# Designing a minibinder for a bacterial CHAD domain-containing protein

The target is a bacterial CHAD domain-containing protein: MTPIGSRDGSDWAERLERLARAIPGVARYQDREGLRETDKQVRAHLADLLGDLSRILERAARRLTEARRLDRLPAVDGVARRVSILADRIRYASYGFAGVFDLHKIRETELAALHRFDLDLMEAVPRLRQPLMTLAEAATDEAAFPQALQAAQAALQDFENRLADRERVVRSLSG

The starting binder is: MYKLSKEDREKLYEILKENFPGKSEEELKKKLDEKLDETYKEVEKIAEKKGIKLSDEKFIFLVKQFFILAILS

Predicted starting complex, target first:
């Protein structure tokens, strides 16, 4: 299994072309319906990435079981569960209280604020990925594990705080 | 066409740095510029292919979105 994010950027154009095909709603970014569809597709993509990270951590937990390191198992398994919950929160997030915003009722300034929060979440996913990969790699390393766990837990807390801030904004639009 | 703010540029730089450990600051800034240029061109290609005019705000939003997703790919 090759970790995500360890690649050289030599195939950047190819990655961009794959993304353009995977997120077709991007071409309709001019109107509110296309914007909503694009947002759902991007969130699904991010949720898939987080799900992959959760599965990597689950494999690390299985290695701990095989190595008889049951003292570390609850911590790693707990991180994996939190990542899985974040993936679900992102995948099924909505623009508002009614499950899907009636975009005709949302003012342009409120919609713009929501987009800025979504970008902040997208910026935070790469920052979350690296500590989680490091934790998975350090699971059976005596010297590296404590710091790797602390870093992963801190990164998770930061991400959860950012998502909670977005959820508060979305709820205020529903009010 | 280009309107990426210094703040946004710094955020993308930090994300790139986290994914290219061991590279010098000069190498990372060069990679950032190269990857941003490629990303700008792809977003322009999408808009041109569909006959769409994107506002500066929507263009920059898509550039950041594609850049981040490409790093995650």
């Amino acid at each position: 299994m090759t970790p995500i994010g360890s690649r050289d950027g030599s195939d950047w154009a190819e990655r961009l072309e794959r993304l353009a095909r995977a997120i077709p709603g991007v071409a309709r970014y001019q109107d509110r319906e296309g914007l909503r569809e694009t947002d759902k597709q991007v969130r699904a993509h991010l949720a898939d990435l987080l799900g992959d990270l959760s599965r990597i951590l689950e494999r690390a937990a299985r290695r701990l079981t095989e190595a008889r390191r049951l003292d570390r198992l609850p911590a790693v398994d707990g991180v994996a569960r939190r990542v899985s919950i974040l993936a679900d929160r992102i995948r099924y997030a909505s623009y508002g209280f009614a499950g899907v915003f009636d975009l005709h009722k949302i003012r342009e300034t409120e919609l713009a604020a929501l987009h800025r929060f979504d970008l902040d979440l997208m910026e935070a996913v790469p920052r979350l990925r690296q500590p989680l990969m490091t934790l998975a790699e350090a699971a059976t390393d005596e010297a590296a594990f404590p710091q790797a766990l602390q870093a992963a837990q801190a990164a998770l807390q930061d991400f959860e705080n950012r998502l909670a801030d977005r959820e508060r904004v979305v709820r205020s639009l529903s009010g | 066409m280009y309107k990426l703010s210094k703040e946004d540029r710094e955020k993308l730089y930090e994300i790139l740095k986290e994914n290219f450990p061991g590279k010098s600051e000069e190498e990372l800034k060069k990679k950032l510029d190269e990857k941003l240029d490629e990303t700008y061109k792809e977003v322009e290609k999408i808009a041109e292919k569909k006959g769409i005019k994107l506002s500066d705000e929507k263009f920059i939003f898509l550039v950041k979105q594609f850049f981040i997703l490409a790093i995650l790919s």

Every structure and binding outcome here is predicted by computation, not measured.

## 1. Positions 52 and 66

What do p.Ile52Val and p.Phe66Val do to the starting binder, our first reference? The design ranks worse. In the reference, binder Ile52 touches target Ala27 and Gln30, while Phe66, on binder helix 3, nestles among target Leu16, Leu19, Ala20 and Val26. Valine probably underfills that hydrophobic patch, although the new complex is too uncertain to show it.

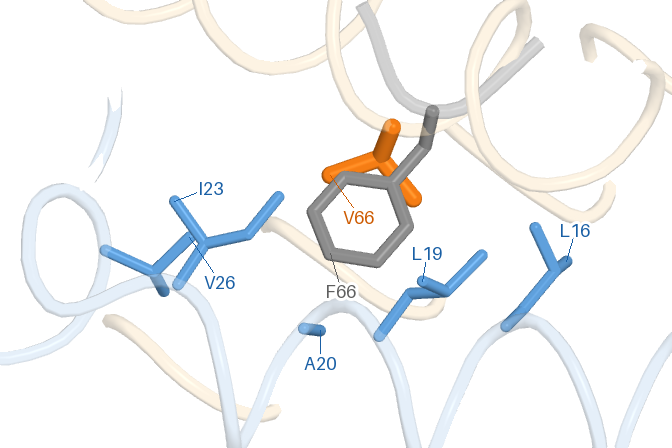
Binder p.Phe66Val, with the old side chain gray, the new one orange and target residues, including Leu16, Leu19 and Val26, blue. Throughout, dashed lines are the polar contacts of just the one model drawn; the text counts only contacts that most of the models share.

## 2. Positions 67 and 69

What about enlarging two helix 3 residues, with p.Phe67Trp and p.Leu69Phe? This is expected to reduce affinity. Binder Phe67 ordinarily meets target Trp12, and binder Leu69 fits among target Leu19, His45, Leu46 and Met122. Crowding is plausible, but the design cannot be placed reliably.

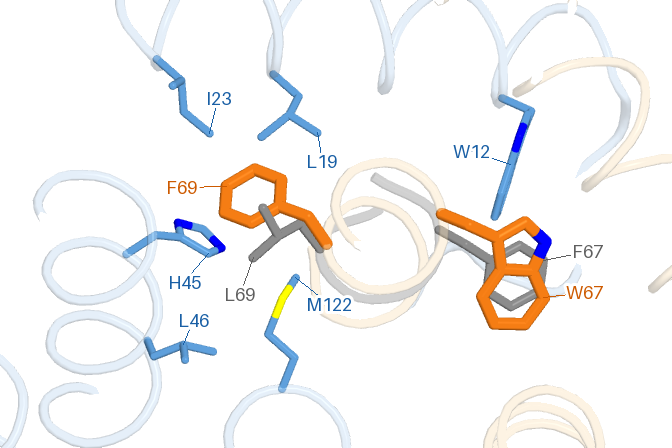
Binder p.Leu69Phe and p.Phe67Trp with target Trp12, Leu19, His45 and Met122.

## 3. Positions 39 and 65

How do p.Thr39Trp and p.Gln65Glu fare? They score below the reference. There, Thr39 on binder helix 2 hydrogen-bonds to target Trp12, and binder Gln65 lies against target Met122. The new contacts are unknown, but losing the threonine hydroxyl or putting charge beside methionine could each be costly.

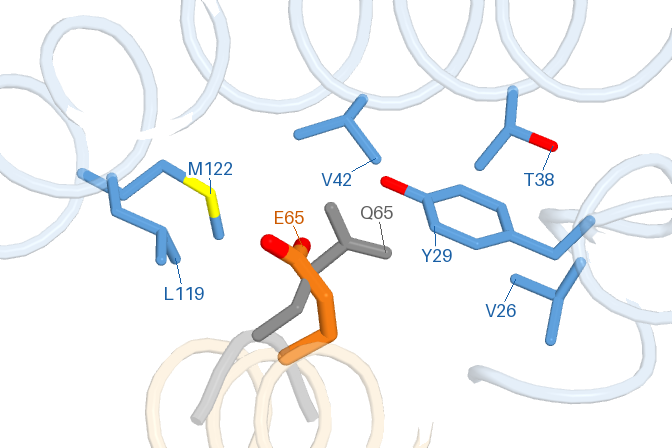
Binder p.Gln65Glu, overlaid on the reference pose, with target Val42, Leu119 and Met122.

## 4. Positions 20 and 64

Where do p.Phe20Arg and p.Lys64Phe leave the design? It ranks lower. In the reference, binder loop residue Phe20 rests on target Arg7, and binder Lys64 on target Leu119. One arginine might repel the other, though no dependable structure confirms this.

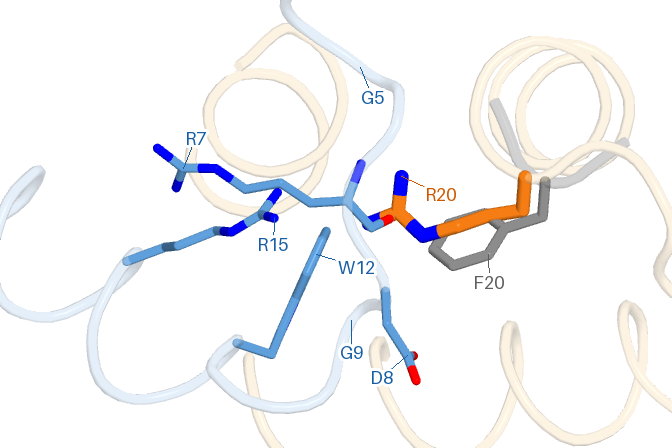
Binder p.Phe20Arg, overlaid on the reference pose, with target Arg7, Asp8 and Trp12.

## 5. Positions 71 and 73

What follows from p.Ile71Phe and p.Ser73Asp at the binder's C terminus? The ranking hardly moves, and the reference stays. Binder Phe71 keeps target Trp12 and adds Ile4 and Pro126, but loses a backbone hydrogen bond to Arg129. Binder Asp73 trades contact with target Arg15 for a salt bridge to Arg18. Gains and losses may cancel.

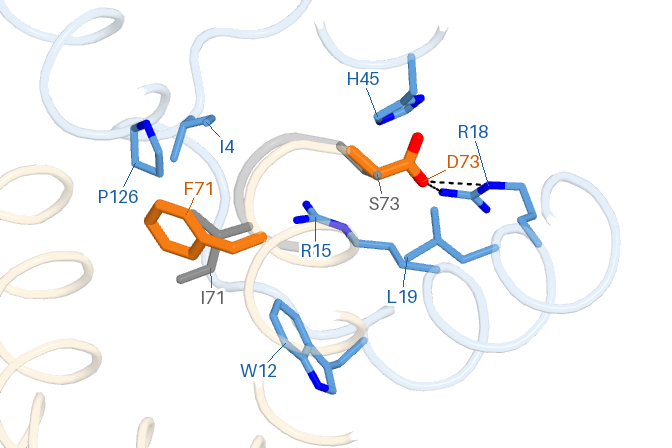
Binder p.Ile71Phe and p.Ser73Asp with target Ile4, Trp12, Arg18 and Pro126.

## 6. Positions 19 and 72

Do p.Asn19Tyr and p.Leu72Trp help or hurt? They are expected to hurt. In the reference, binder Asn19 hydrogen-bonds to target Arg129, while binder Leu72 sits among target Leu49, Val125 and Pro126. Tryptophan may fit that nonpolar site less well than leucine, but its placement is unresolved.

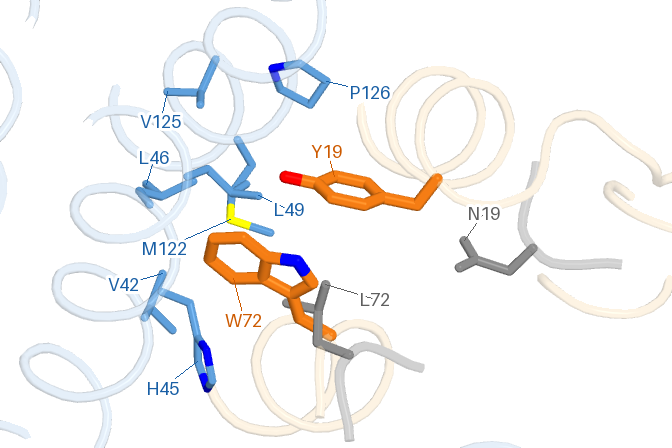
Binder p.Leu72Trp and p.Asn19Tyr with target Leu49, Val125 and Pro126.

## 7. Positions 20 and 72

What if p.Phe20Asp and p.Leu72Glu introduce two acids? The design ranks far worse. Binder position 20 loses the ring that meets target Arg7, and position 72 puts charge where leucine meets target Leu49 and Val125. No trustworthy arrangement emerges, but stripping water from a carboxylate in such a hydrophobic site is a likely penalty.

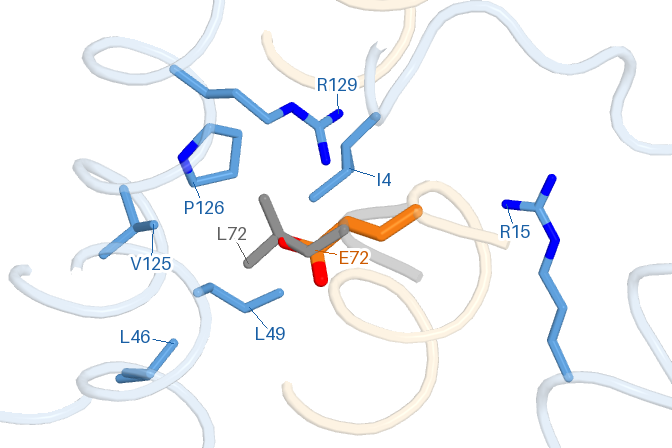
Binder p.Leu72Glu, overlaid on the reference pose, with target Leu49, Val125 and Pro126.

## 8. Positions 31 and 65

How does a design with p.Lys31Met and p.Gln65Ile compare? It ranks better and becomes the reference. Binder Ile65 keeps glutamine's contact with target Met122 and adds Val42. Binder Met31 only grazes target Asp8 and Gly9, where lysine has no steady partner. A better hydrophobic match at 65 seems the likelier cause, though neither replacement is tested alone.

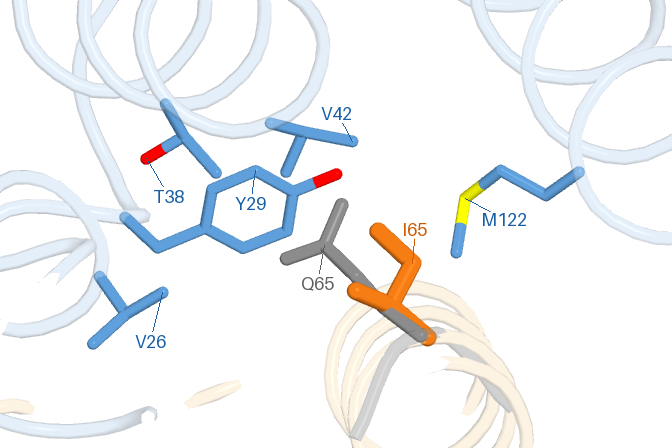
Binder p.Gln65Ile with target Tyr29, Val42 and Met122.

## 9. Positions 18 and 39

What should we expect from p.Glu18Tyr and p.Thr39Val? The pair scores far below the reference. Binder Tyr18 still touches target Arg127, but without glutamate's salt bridge. Binder Val39 contacts target Trp12 and Leu16, but lacks threonine's hydrogen bond to Trp12. Packing apparently cannot substitute for one or both polar interactions.

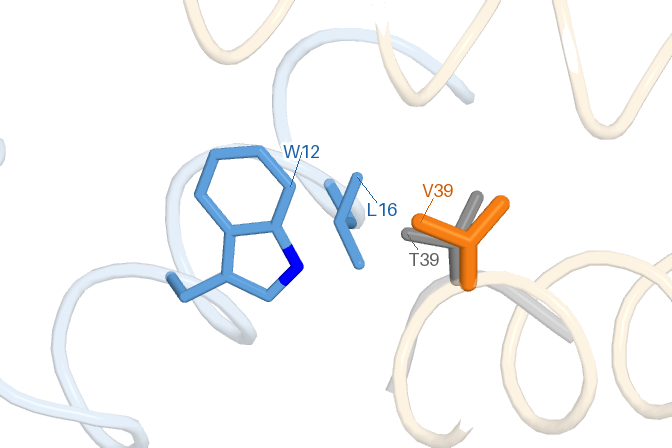
Binder p.Thr39Val with target Trp12 and Leu16.

## 10. Positions 46 and 65

And if two isoleucines become aromatic, through p.Ile46Trp and p.Ile65Tyr? This is expected to reduce affinity sharply. In the reference, binder Ile46 touches target Val26, and binder Ile65 meets target Val42 and Met122. The rings may be too bulky there, an inference without a reliable model of the new complex.

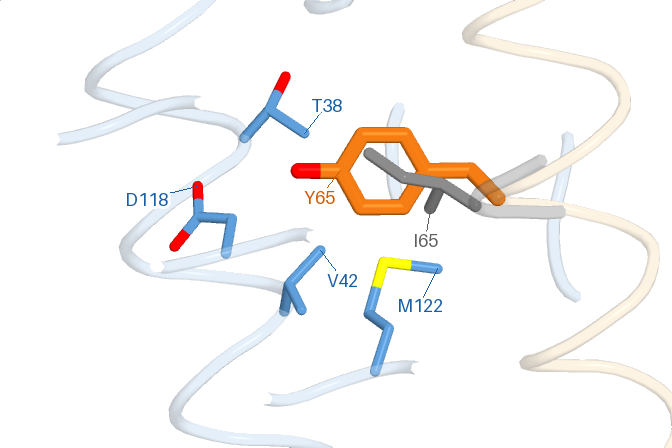
Binder p.Ile65Tyr with target Thr38, Val42, Asp118 and Met122.

## 11. Positions 64 and 73

Which way do p.Lys64Trp and p.Ser73Tyr move the design? It ranks lower. Binder Trp64 retains target Leu119 and also touches Glu123, while binder position 73 shifts from target Arg15 to Leu19. These contacts do not clearly explain the drop, though losing a positive charge near Glu123 might contribute.

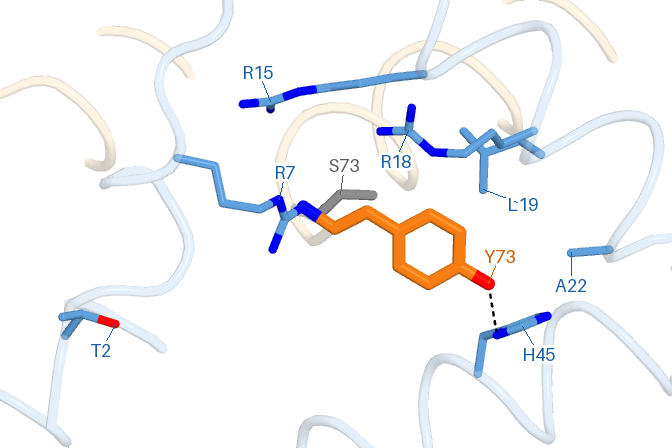
Binder p.Ser73Tyr with target Arg15, Arg18 and Leu19.

## 12. Positions 19 and 23

What comes of p.Asn19Asp and p.Lys23Arg? The design scores about level with the reference and is not kept. Binder position 19 exchanges a backbone hydrogen bond with target Arg7 for a salt bridge to Arg129, while binder position 23 loosens its contact with target Asp8. The new charge pair may simply offset those losses.

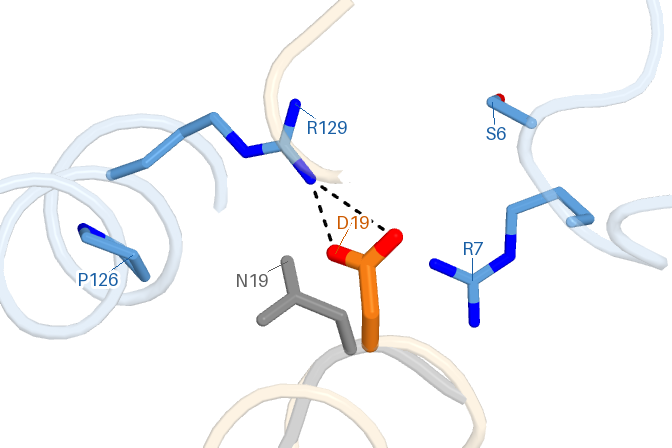
Binder p.Asn19Asp with target Arg7, Pro126 and Arg129.

## 13. Positions 38 and 61

What is the effect of p.Glu38Met and p.Phe61Ser? They are expected to enhance affinity, and both join the reference. Binder Met38 keeps target Trp12 and adds Ala13, nonpolar neighbors that plausibly suit it better than glutamate. Binder position 61 gives up a ring lying against target Tyr29, His115 and Leu119 for a hydrogen bond to His115, and binder Ile65 now reaches Leu119. Either replacement could drive the gain.

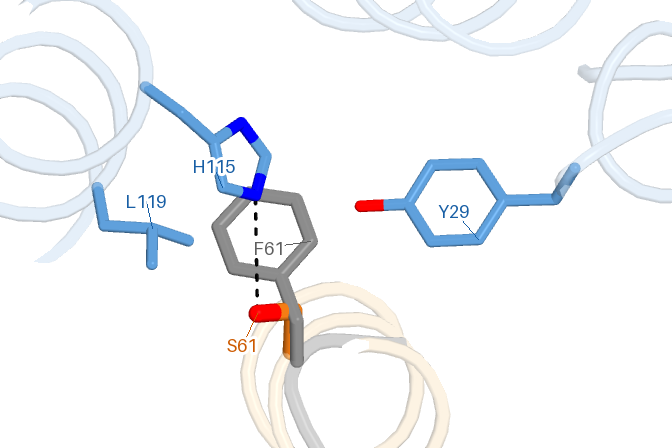
Binder p.Phe61Ser with target Tyr29, His115 and Leu119.

## 14. Positions 11 and 46

How about p.Lys11Arg with p.Ile46Val? The design ranks about the same, so the reference stands. Binder Arg11 preserves lysine's salt bridge to target Glu123. Binder Val46 brushes target Ala20, Val26 and Ala27, where isoleucine sits firmly against Val26. Both keep their chemical character, which may explain the tolerance.

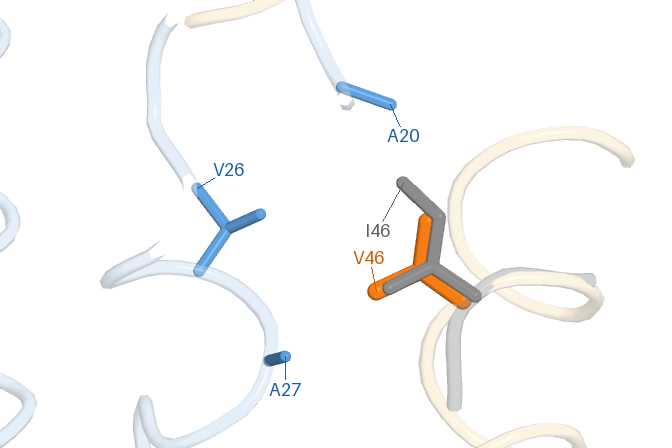
Binder p.Ile46Val with target Ala20, Val26 and Ala27.

## 15. Positions 42 and 73

Where does a design with p.Glu42Tyr and p.Ser73Met land? It roughly ties with the reference, which is retained. Binder Tyr42 keeps target Leu16, adds Ala20 and hydrogen-bonds to Glu17. Binder Met73 extends beyond target Arg15 to Arg18 and Leu19. However, binder Phe20 lets go of target Arg7, Asp8 and Gly9, perhaps cancelling any benefit.

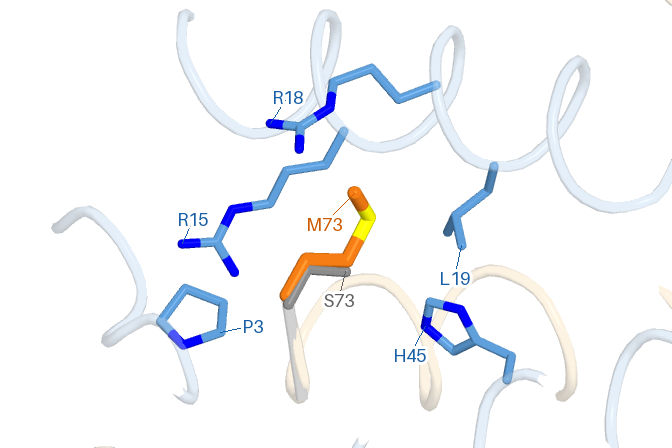
Binder p.Ser73Met with target Arg15, Arg18 and Leu19.

## 16. Positions 58 and 71

What happens with p.Lys58Glu and p.Ile71Leu? The design ranks far higher and becomes the reference. Binder Glu58 keeps target Tyr29 but releases Gln30, which gains a backbone hydrogen bond with binder Lys53. Binder Leu71 meets target Trp12 just as isoleucine does, and binder Lys64 gains a salt bridge to target Glu123, which is no longer close to binder Asp8. The replaced residues' own contacts explain little, so the benefit may be indirect.

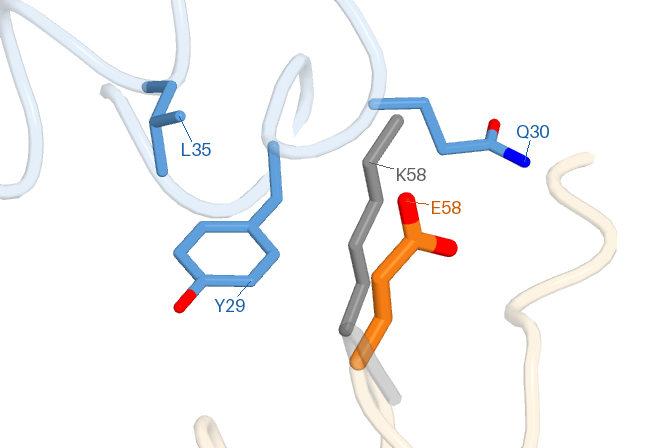
Binder p.Lys58Glu with target Tyr29, Gln30 and Leu35.

## What the target asks of a binder

Design 16 is the best overall and ranks far above the start. It carries p.Lys31Met, p.Glu38Met, p.Lys58Glu, p.Phe61Ser, p.Gln65Ile and p.Ile71Leu.

Its sequence is: MYKLSKEDREKLYEILKENFPGKSEEELKKMLDEKLDMTYKEVEKIAEKKGIKLSDEEFISLVKIFFILALLS

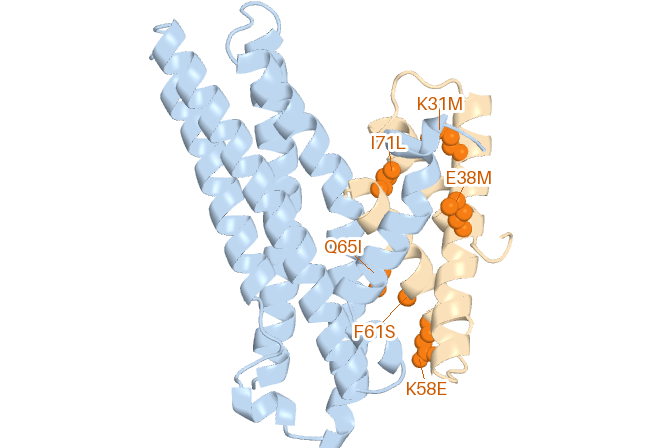
The final complex, with the target pale blue, the binder pale orange and side chains that differ from the start as orange spheres.

The predictions favor a closely fitted hydrophobic face on binder helix 3: Ile65 against target Val42 and Met122, Phe66 against target Leu16 and Val26, Leu69 against target Leu19 and Leu46, and Leu72 against target Leu49 and Val125. Around target Trp12, they favor nonpolar binder Met38, Phe67 and Leu71, with Thr39 supplying a hydrogen bond.

They also favor complementary charges, with binder Lys11 and Lys64 facing target Glu123 and binder Glu18 facing target Arg127. Polar binder Glu58 and Ser61 both end up against target Tyr29, the serine no longer showing its hydrogen bond to His115.

Because replacements come in pairs, single-position lessons remain inferences. Still, the predictions argue against larger aromatics at binder positions 46, 64, 65, 69 and 72, acids at 65 and 72, shrinking Phe66, and removing the Thr39 hydroxyl. Extra contacts alone do not ensure a higher rank.